Interviewer: The target is a glyoxalase/bleomycin resistance/dioxygenase superfamily protein from Bacillota.

Target sequence: MKGYDNFFLPVGDLKQAGYYYGQMLGLDVKFDFSAKGMLAYRIGREEPAVILKDTSHFPIAQPAIWFLVDDARRKYNELREKGVAFNSEPFAIATGTAVEFEDPFGNRLGITDYIKR

Starting minibinder: MKSILDELLEEAREIREELEEEYPDEEEVNYITDLEDEDGNEYWANFRKTDGKWYVTFANENGLGFRTYELD

Folding the sequences together gives this model.
Amino acid sequence: MKGYDNFFLPVGDLKQAGYYYGQMLGLDVKFDFSAKGMLAYRIGREEPAVILKDTSHFPIAQPAIWFLVDDARRKYNELREKGVAFNSEPFAIATGTAVEFEDPFGNRLGITDYIKR
Amino acid sequence: MKSILDELLEEAREIREELEEEYPDEEEVNYITDLEDEDGNEYWANFRKTDGKWYVTFANENGLGFRTYELD
């Protein structure tokens, strides 16, 4: 693992969550997909954000930690050989390749890279 | 042959110019739209103007691939 990509948290109401994160916690919005059910807050000067997912748009949303790796396809293969169960084959995203999995304790995890396609 | 990201950024720069023309005096702007790559795959894009600069953030329909790029 090279570091963190982003953190996801489910919320029941983006407007109420926006007040909590923006006003009460004093965080600044990093990007705003609220019309599509997501809102993200900047944490200091670091690239990783806290991304809120509205459960009315994403009923199965759960907390998730995403890791940055050098090569997501290669890491996927390495971890599969060690017995890690992934939710799918790696898939393309705008910035590279991504894949999700769960640890043995039920926590949602992901890995992604920035290899251009 | 351009990468998906380079294609999306090229389109984003054109949209940034259109948004600046539409909102020249605004200090803060928030705009959400969909972009396509050459194969017709759709991506979400959030354009934000803040502190006199334009930024774009992309995502797919599952809310993945978030990275923010400065357009100025």

All structures and effects on binding here are computed predictions, not measurements.

Is T57L/F66V something I'd regret ordering, binding-wise?

Designer: Not really; predicted binding is about unchanged, and the start remains the running best. Binder Leu57 keeps threonine's contact with target Phe31 and adds Phe33. Binder Val66 leaves the hydrophobic patch that phenylalanine covered, target Phe8, Phe31, Phe33, Met38 and Ile51. It lies against target Asp5 and Tyr114 instead, with a backbone hydrogen bond to Lys30, so gains may offset losses.

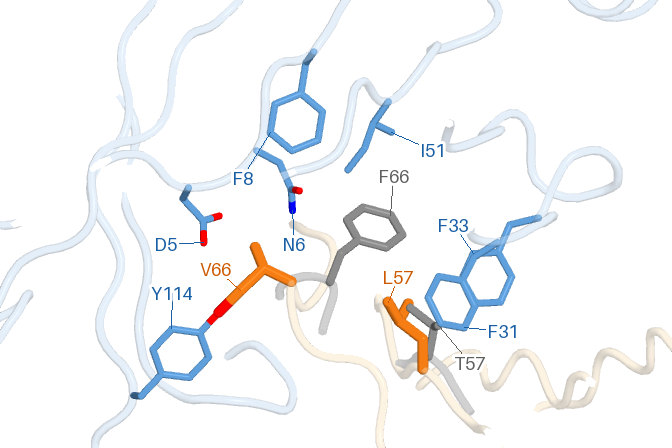
T57L/F66V near target Asp5, Phe31, Phe33 and Tyr114, with old side chains gray, new ones orange and target residues blue. These views use one predicted model apiece and draw its polar contacts as dashes; the text counts only contacts that most of the models share.

Interviewer: G65L/F66D: keep or toss?

Designer: Toss; predicted binding worsens, and the binder can't be placed reliably. Its Gly65 only grazed target Ile93 and Thr95, while Phe66 sat on the hydrophobic patch. A charge there could be costly, as could losing glycine's flexibility in the loop.

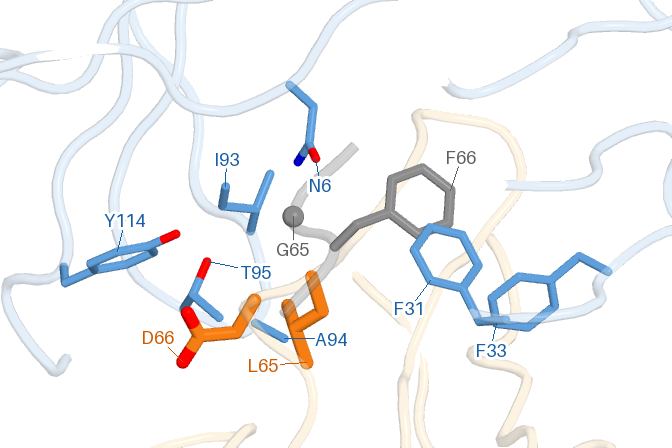
G65L/F66D laid onto the earlier pose, near target Phe31, Phe33, Ile93 and Thr95.

Interviewer: How does N30K/I32N look for binding?

Designer: Poor; modelled binding deteriorates. On the binder's first strand, Asn30 rested against target Asp32, and Ile32 against target Phe33 and Lys36. Losing isoleucine's nonpolar surface may hurt, but without a trustworthy structure I can't tell what either new residue does.

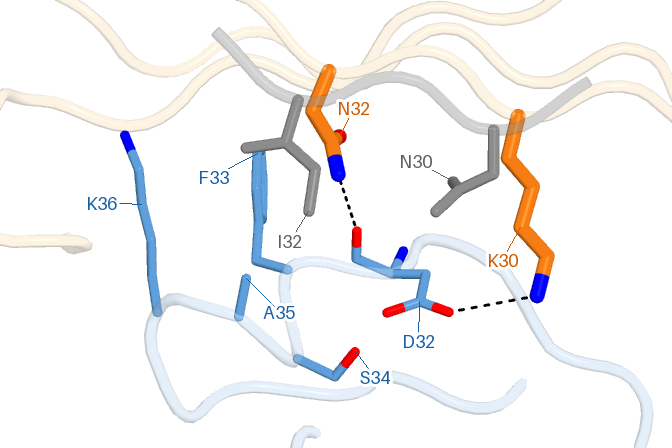
N30K/I32N beside target Asp32, Phe33 and Lys36.

Interviewer: Would I regret ordering N30S/W44Y?

Designer: Not really; expected binding is much the same, so we stay with the start. Binder Tyr44 meets target Phe33, Lys36 and Met38 just as tryptophan did, suggesting another aromatic ring can serve on the second strand. The shorter binder Ser30 hardly reaches target Asp32.

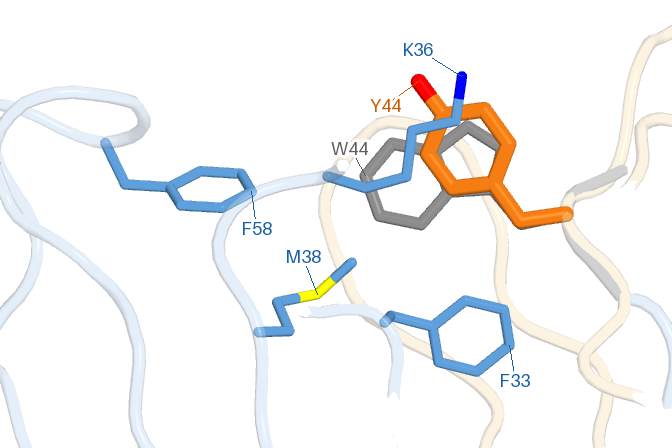
W44Y with target Phe33, Lys36 and Met38.

Interviewer: Keep or toss L5A/D6T?

Designer: Either; computed binding is essentially unaffected, and it isn't carried forward. In the binder's helix, Thr6 gives up aspartate's salt bridge to target Lys116, and Ile4 loses its backbone hydrogen bond to target Arg117. Binder Ala5 gains one to target Ala94, which leucine only brushed, and that may partly compensate.

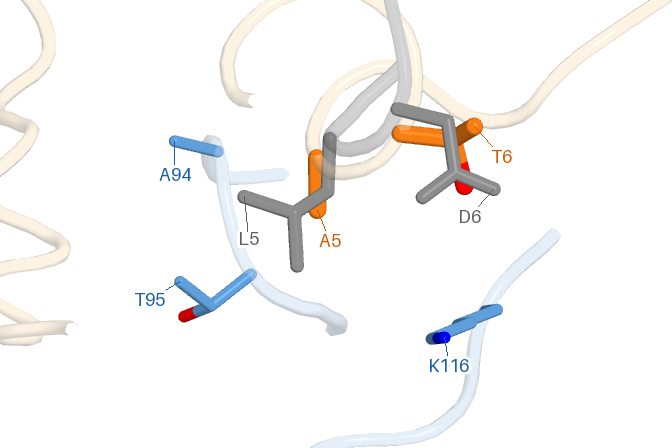
L5A/D6T near target Ala94, Thr95 and Lys116.

Interviewer: How does R48G look?

Designer: Unremarkable, with predicted binding about level, so Arg48 stays. That second-strand binder residue leans on target Val29, whereas glycine makes no lasting contact. The interaction seems to contribute little.

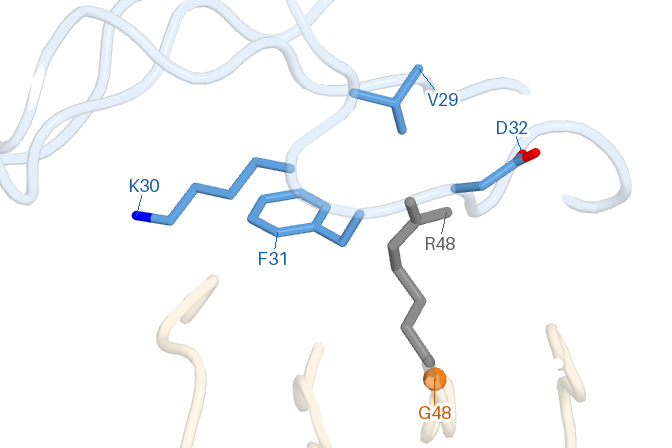
R48G beside target Val29, Lys30, Phe31 and Asp32.

Interviewer: Is N30R/N62D an order I'd regret?

Designer: Probably; binding is predicted to get worse, with no dependable bound arrangement. Binder Asn30 touched target Asp32, and binder Asn62 skimmed target Lys53. Both new charges look complementary on paper, but nearby opposite charges don't guarantee a useful salt bridge.

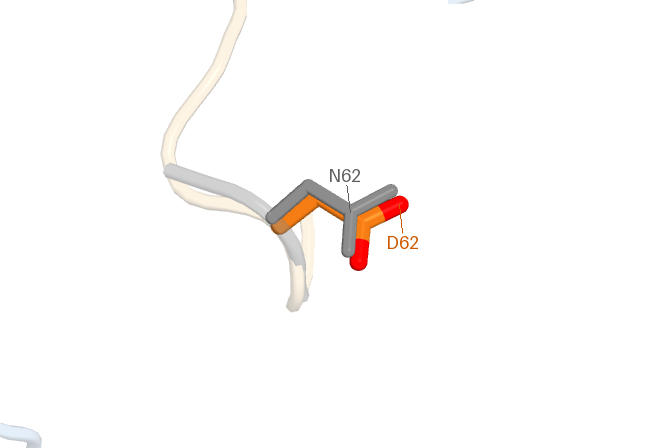
N62D, with no target residue close enough to draw.

Interviewer: W44V/R67N: keep or toss?

Designer: Toss; modelled binding worsens and the binder's placement becomes uncertain. Its Trp44 covered target Phe33, Lys36 and Met38, while its Arg67 formed salt bridges with target Asp5 and Glu47 and a hydrogen bond to Tyr114. A broad ring and a positive charge disappear together, and either loss could matter.

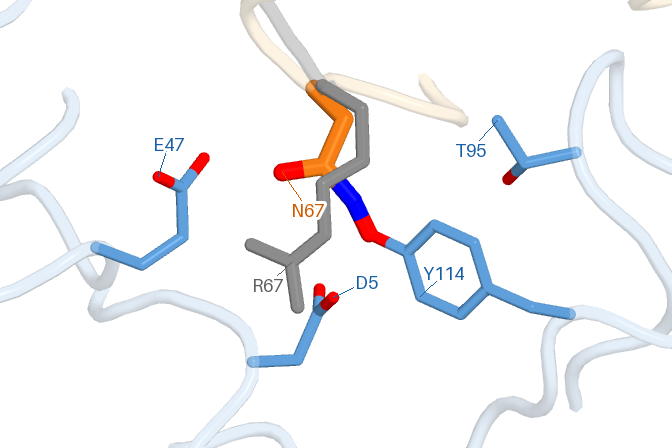
R67N among target Asp5, Glu47, Thr95 and Tyr114.

Interviewer: How does N30H/F58A look for binding?

Designer: Poor; computed binding declines, and no convincing complex emerges. Binder Phe58, on the third strand, lay against target Ala94, and alanine offers much less surface. Histidine also replaces the binder asparagine beside target Asp32, so I can't apportion the blame.

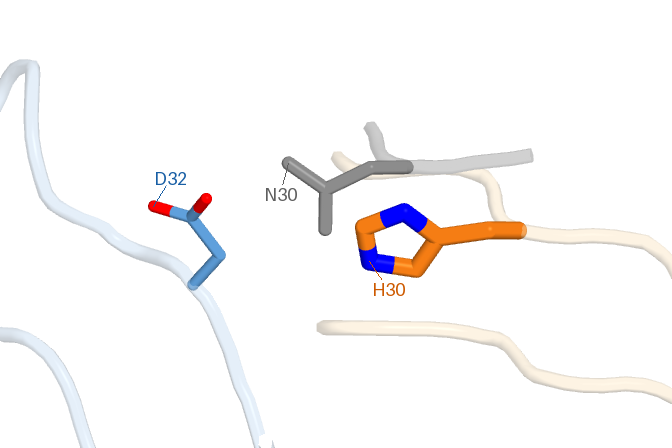
N30H beside target Asp32.

Interviewer: Would I regret I4T/T57A?

Designer: No, it improves predicted binding and becomes the running best. Binder Thr4 keeps the backbone hydrogen bond to target Arg117, and binder Ala57 still touches target Phe31. Removing a hydroxyl beside that ring might help, but the contacts are unchanged and neither substitution can claim the gain alone.

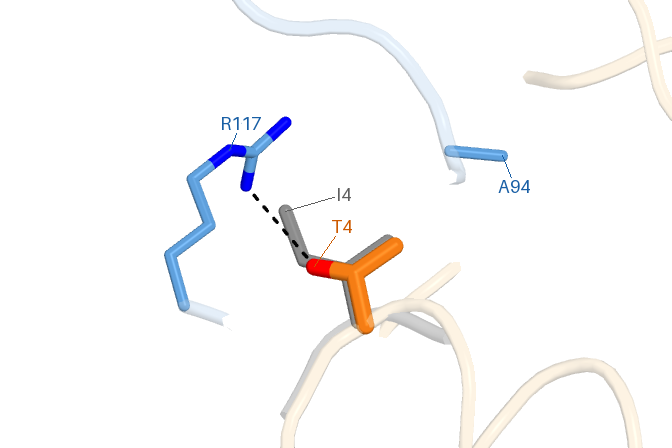
I4T near target Ala94 and Arg117.

Interviewer: D51E/N62V on top of that: keep or toss?

Designer: Keep; modelled binding improves, making this the running best. Binder loop position 51 has no steady target contact either way. Binder Val62 trades asparagine's backbone hydrogen bond to target Lys53 for glancing contact with Lys53 and Phe91. Elsewhere, binder Asn46 picks up target Phe31. These changes don't clearly explain the improvement.

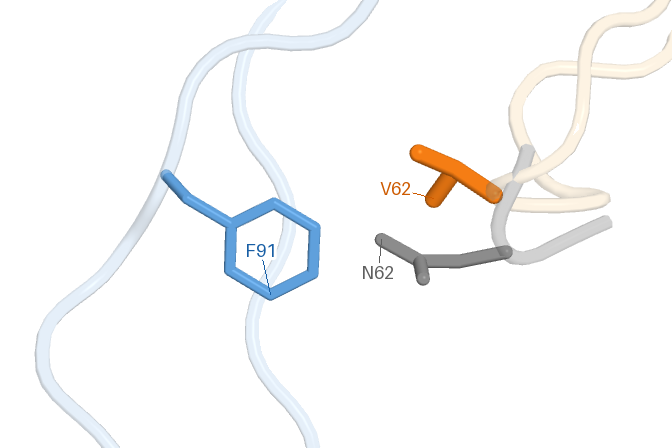
N62V near target Phe91.

Interviewer: How does N30D look?

Designer: Very poor; predicted binding deteriorates sharply. In the running best, binder Asn30 only brushes target Asp32 and Phe33. Aspartate is nearly the same size but puts a negative charge close to Asp32, so repulsion is the likely cause. A salt bridge gained between binder Asp34 and target Lys36 doesn't rescue it.

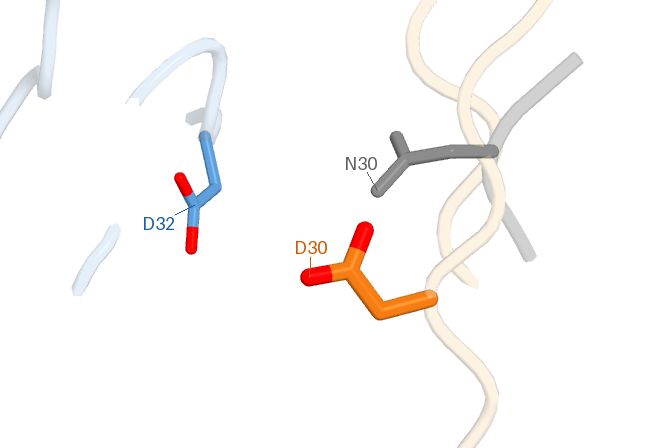
N30D beside target Asp32, with the old binder laid onto the new pose.

Interviewer: Is A59E/E61L something I'd regret ordering?

Designer: Probably; expected binding gets far worse, and the complex has no reliable geometry. Binder Ala59 sat against target Phe33, whereas binder Glu61 scarcely reached target Phe58. I suspect the larger, charged residue against Phe33, though this step doesn't isolate it.

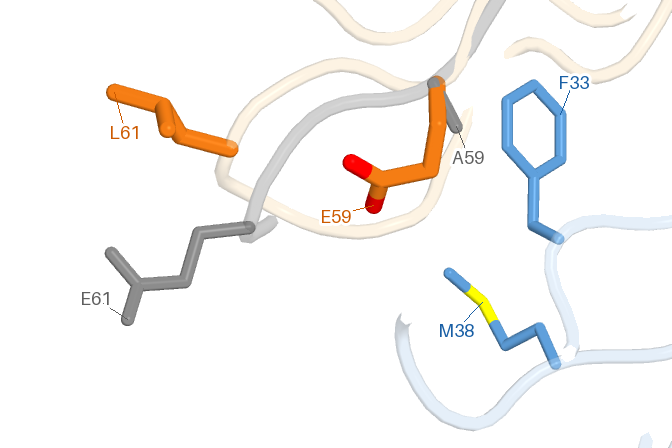
A59E/E61L with target Phe33 and Met38.

Interviewer: E28F: keep or toss?

Designer: Toss; computed binding worsens. Binder Glu28, on the first strand, lies near target Asp32, so removing its charge might seem helpful. But phenylalanine finds no stable partner, and binder Asn46 loses target Phe31. Relieving an apparent repulsion isn't enough here.

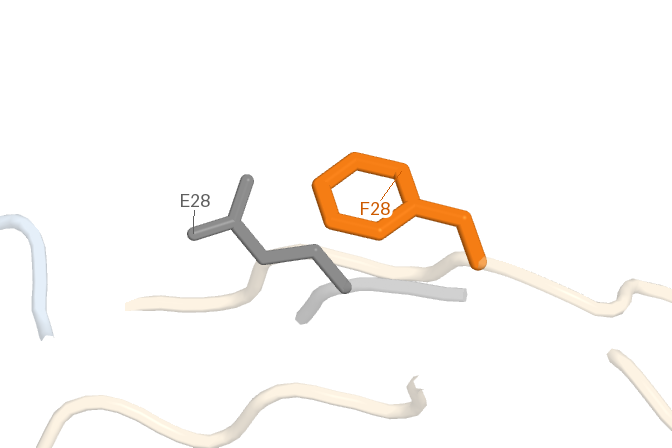
E28F, with the old binder laid onto the new pose and no target residue close enough to draw.

Interviewer: How does R67F look for binding?

Designer: Very poor; predicted binding falls steeply, leaving no credible bound structure. Binder Arg67 made a salt bridge with target Glu47 and a hydrogen bond to Tyr114. Phenylalanine's side chain can do neither, which suggests this loop position needs arginine's polar chemistry more than bulk.

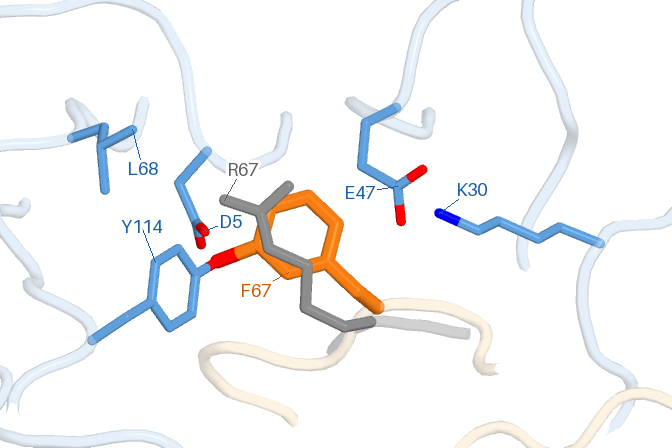
R67F near target Asp5, Glu47 and Tyr114.

Interviewer: Would I regret ordering F66A?

Designer: No, modelled binding improves, and it becomes the running best. Binder Phe66 covered the hydrophobic patch and made a backbone hydrogen bond to target Asn6. Ala66 instead makes backbone hydrogen bonds to target Asp5, Lys30 and Tyr114. Binder Arg67 adds one to target Tyr114, while binder Thr68 and Leu8 gain contact with target Phe31 and Ala94, respectively.

A small side chain may let the loop's backbone settle closer. Valine shifted similarly without a net gain, but it is bulkier and came with T57L in an earlier design.

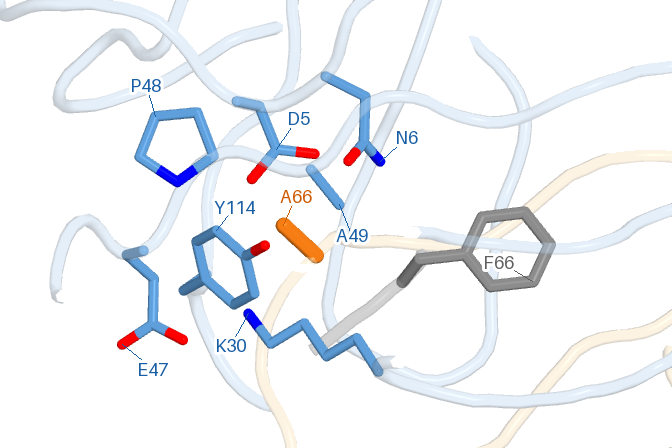
F66A among target Asp5, Asn6, Lys30 and Tyr114.

Interviewer: Keep or toss A45I?

Designer: Toss; expected binding worsens. Either residue at this second-strand position only grazes target Phe33. Although the binder's first strand gains contacts, its Leu5 loses target Lys116 and its Leu8 loses target Ala94. The added bulk may displace the helix.

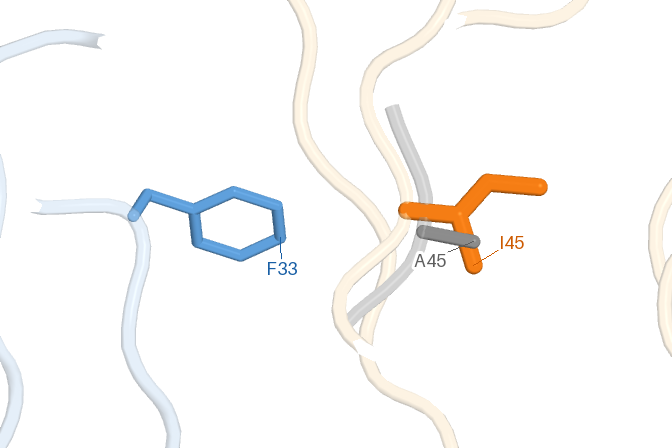
A45I near target Phe33.

Interviewer: How does L5Y look?

Designer: Very poor; computed binding is far worse. Tyrosine in the binder's helix rests on target Lys116 as leucine did, and binder Arg67 even gains a salt bridge with target Glu47. The contacts don't account for this loss.

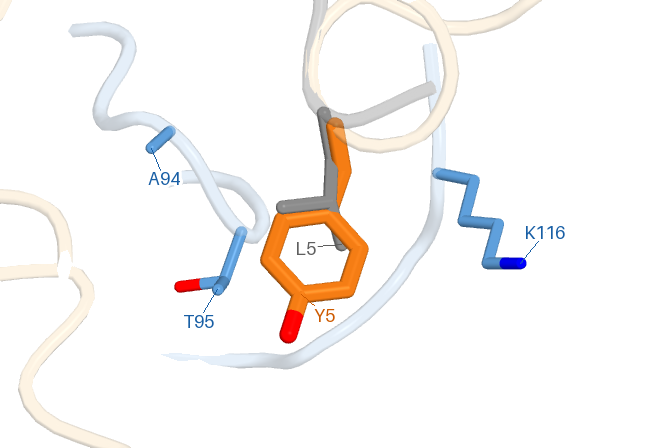
L5Y beside target Ala94, Thr95 and Lys116.

Interviewer: Is T4I/A57V an order I'd regret?

Designer: Probably; predicted binding gets much worse. Binder Ile4 retains the backbone hydrogen bond to target Arg117, but binder Val57 touches only target Phe31, where alanine also reached Phe33. Binder Leu64 loses target Phe8, and binder Ala66 loses its hydrogen bond to target Asp5. A branched residue at 57 may disturb the fit, though restoring Ile4 could contribute.

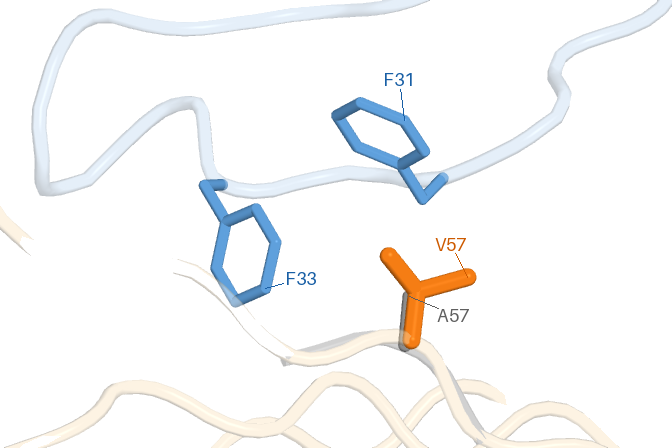
A57V against target Phe31 and Phe33.

Interviewer: Which design comes out best overall?

Designer: The one carrying I4T/D51E/T57A/N62V/F66A. Its predicted binding is far better than the start's, and its interface is modelled with confidence.

Final sequence: MKSTLDELLEEAREIREELEEEYPDEEEVNYITDLEDEDGNEYWANFRKTEGKWYVAFANEVGLGARTYELD

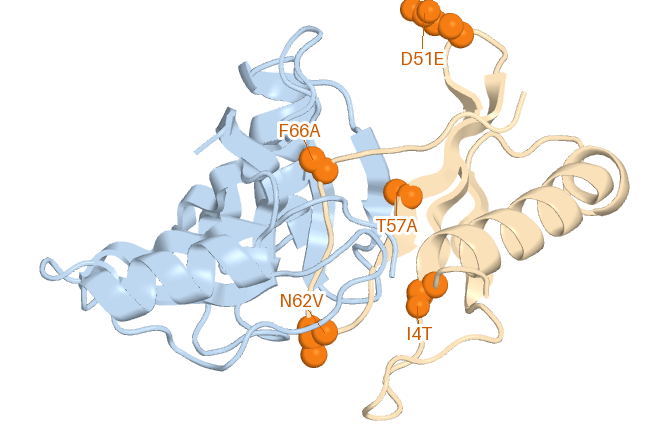
The whole final complex, with the target pale blue, the binder pale orange and side chains that differ from the start as orange spheres.

Interviewer: What does this target want from a binder?

Designer: The predictions favor uncharged cover for the patch around target Phe31 and Phe33. The binder supplies it with an aromatic ring at 44, Asn46, alanines at 57 and 59, and Leu64. Alanine at 57 and threonine at 4 are supported only as a pair.

In the binder's loop, they favor alanine at 66, with its backbone hydrogen bonds, and arginine at 67 beside target Glu47 and Tyr114. At the other end, binder Thr4, Leu5, Asp6 and Leu8 hold the helix against target Ala94, Lys116 and Arg117.

On the binder, they argue most directly against aspartate at 30 near target Asp32, phenylalanine at 67 or 28, tyrosine at 5 and isoleucine at 45. Acidic residues at 59 or 66 also look risky, although that evidence comes from paired substitutions.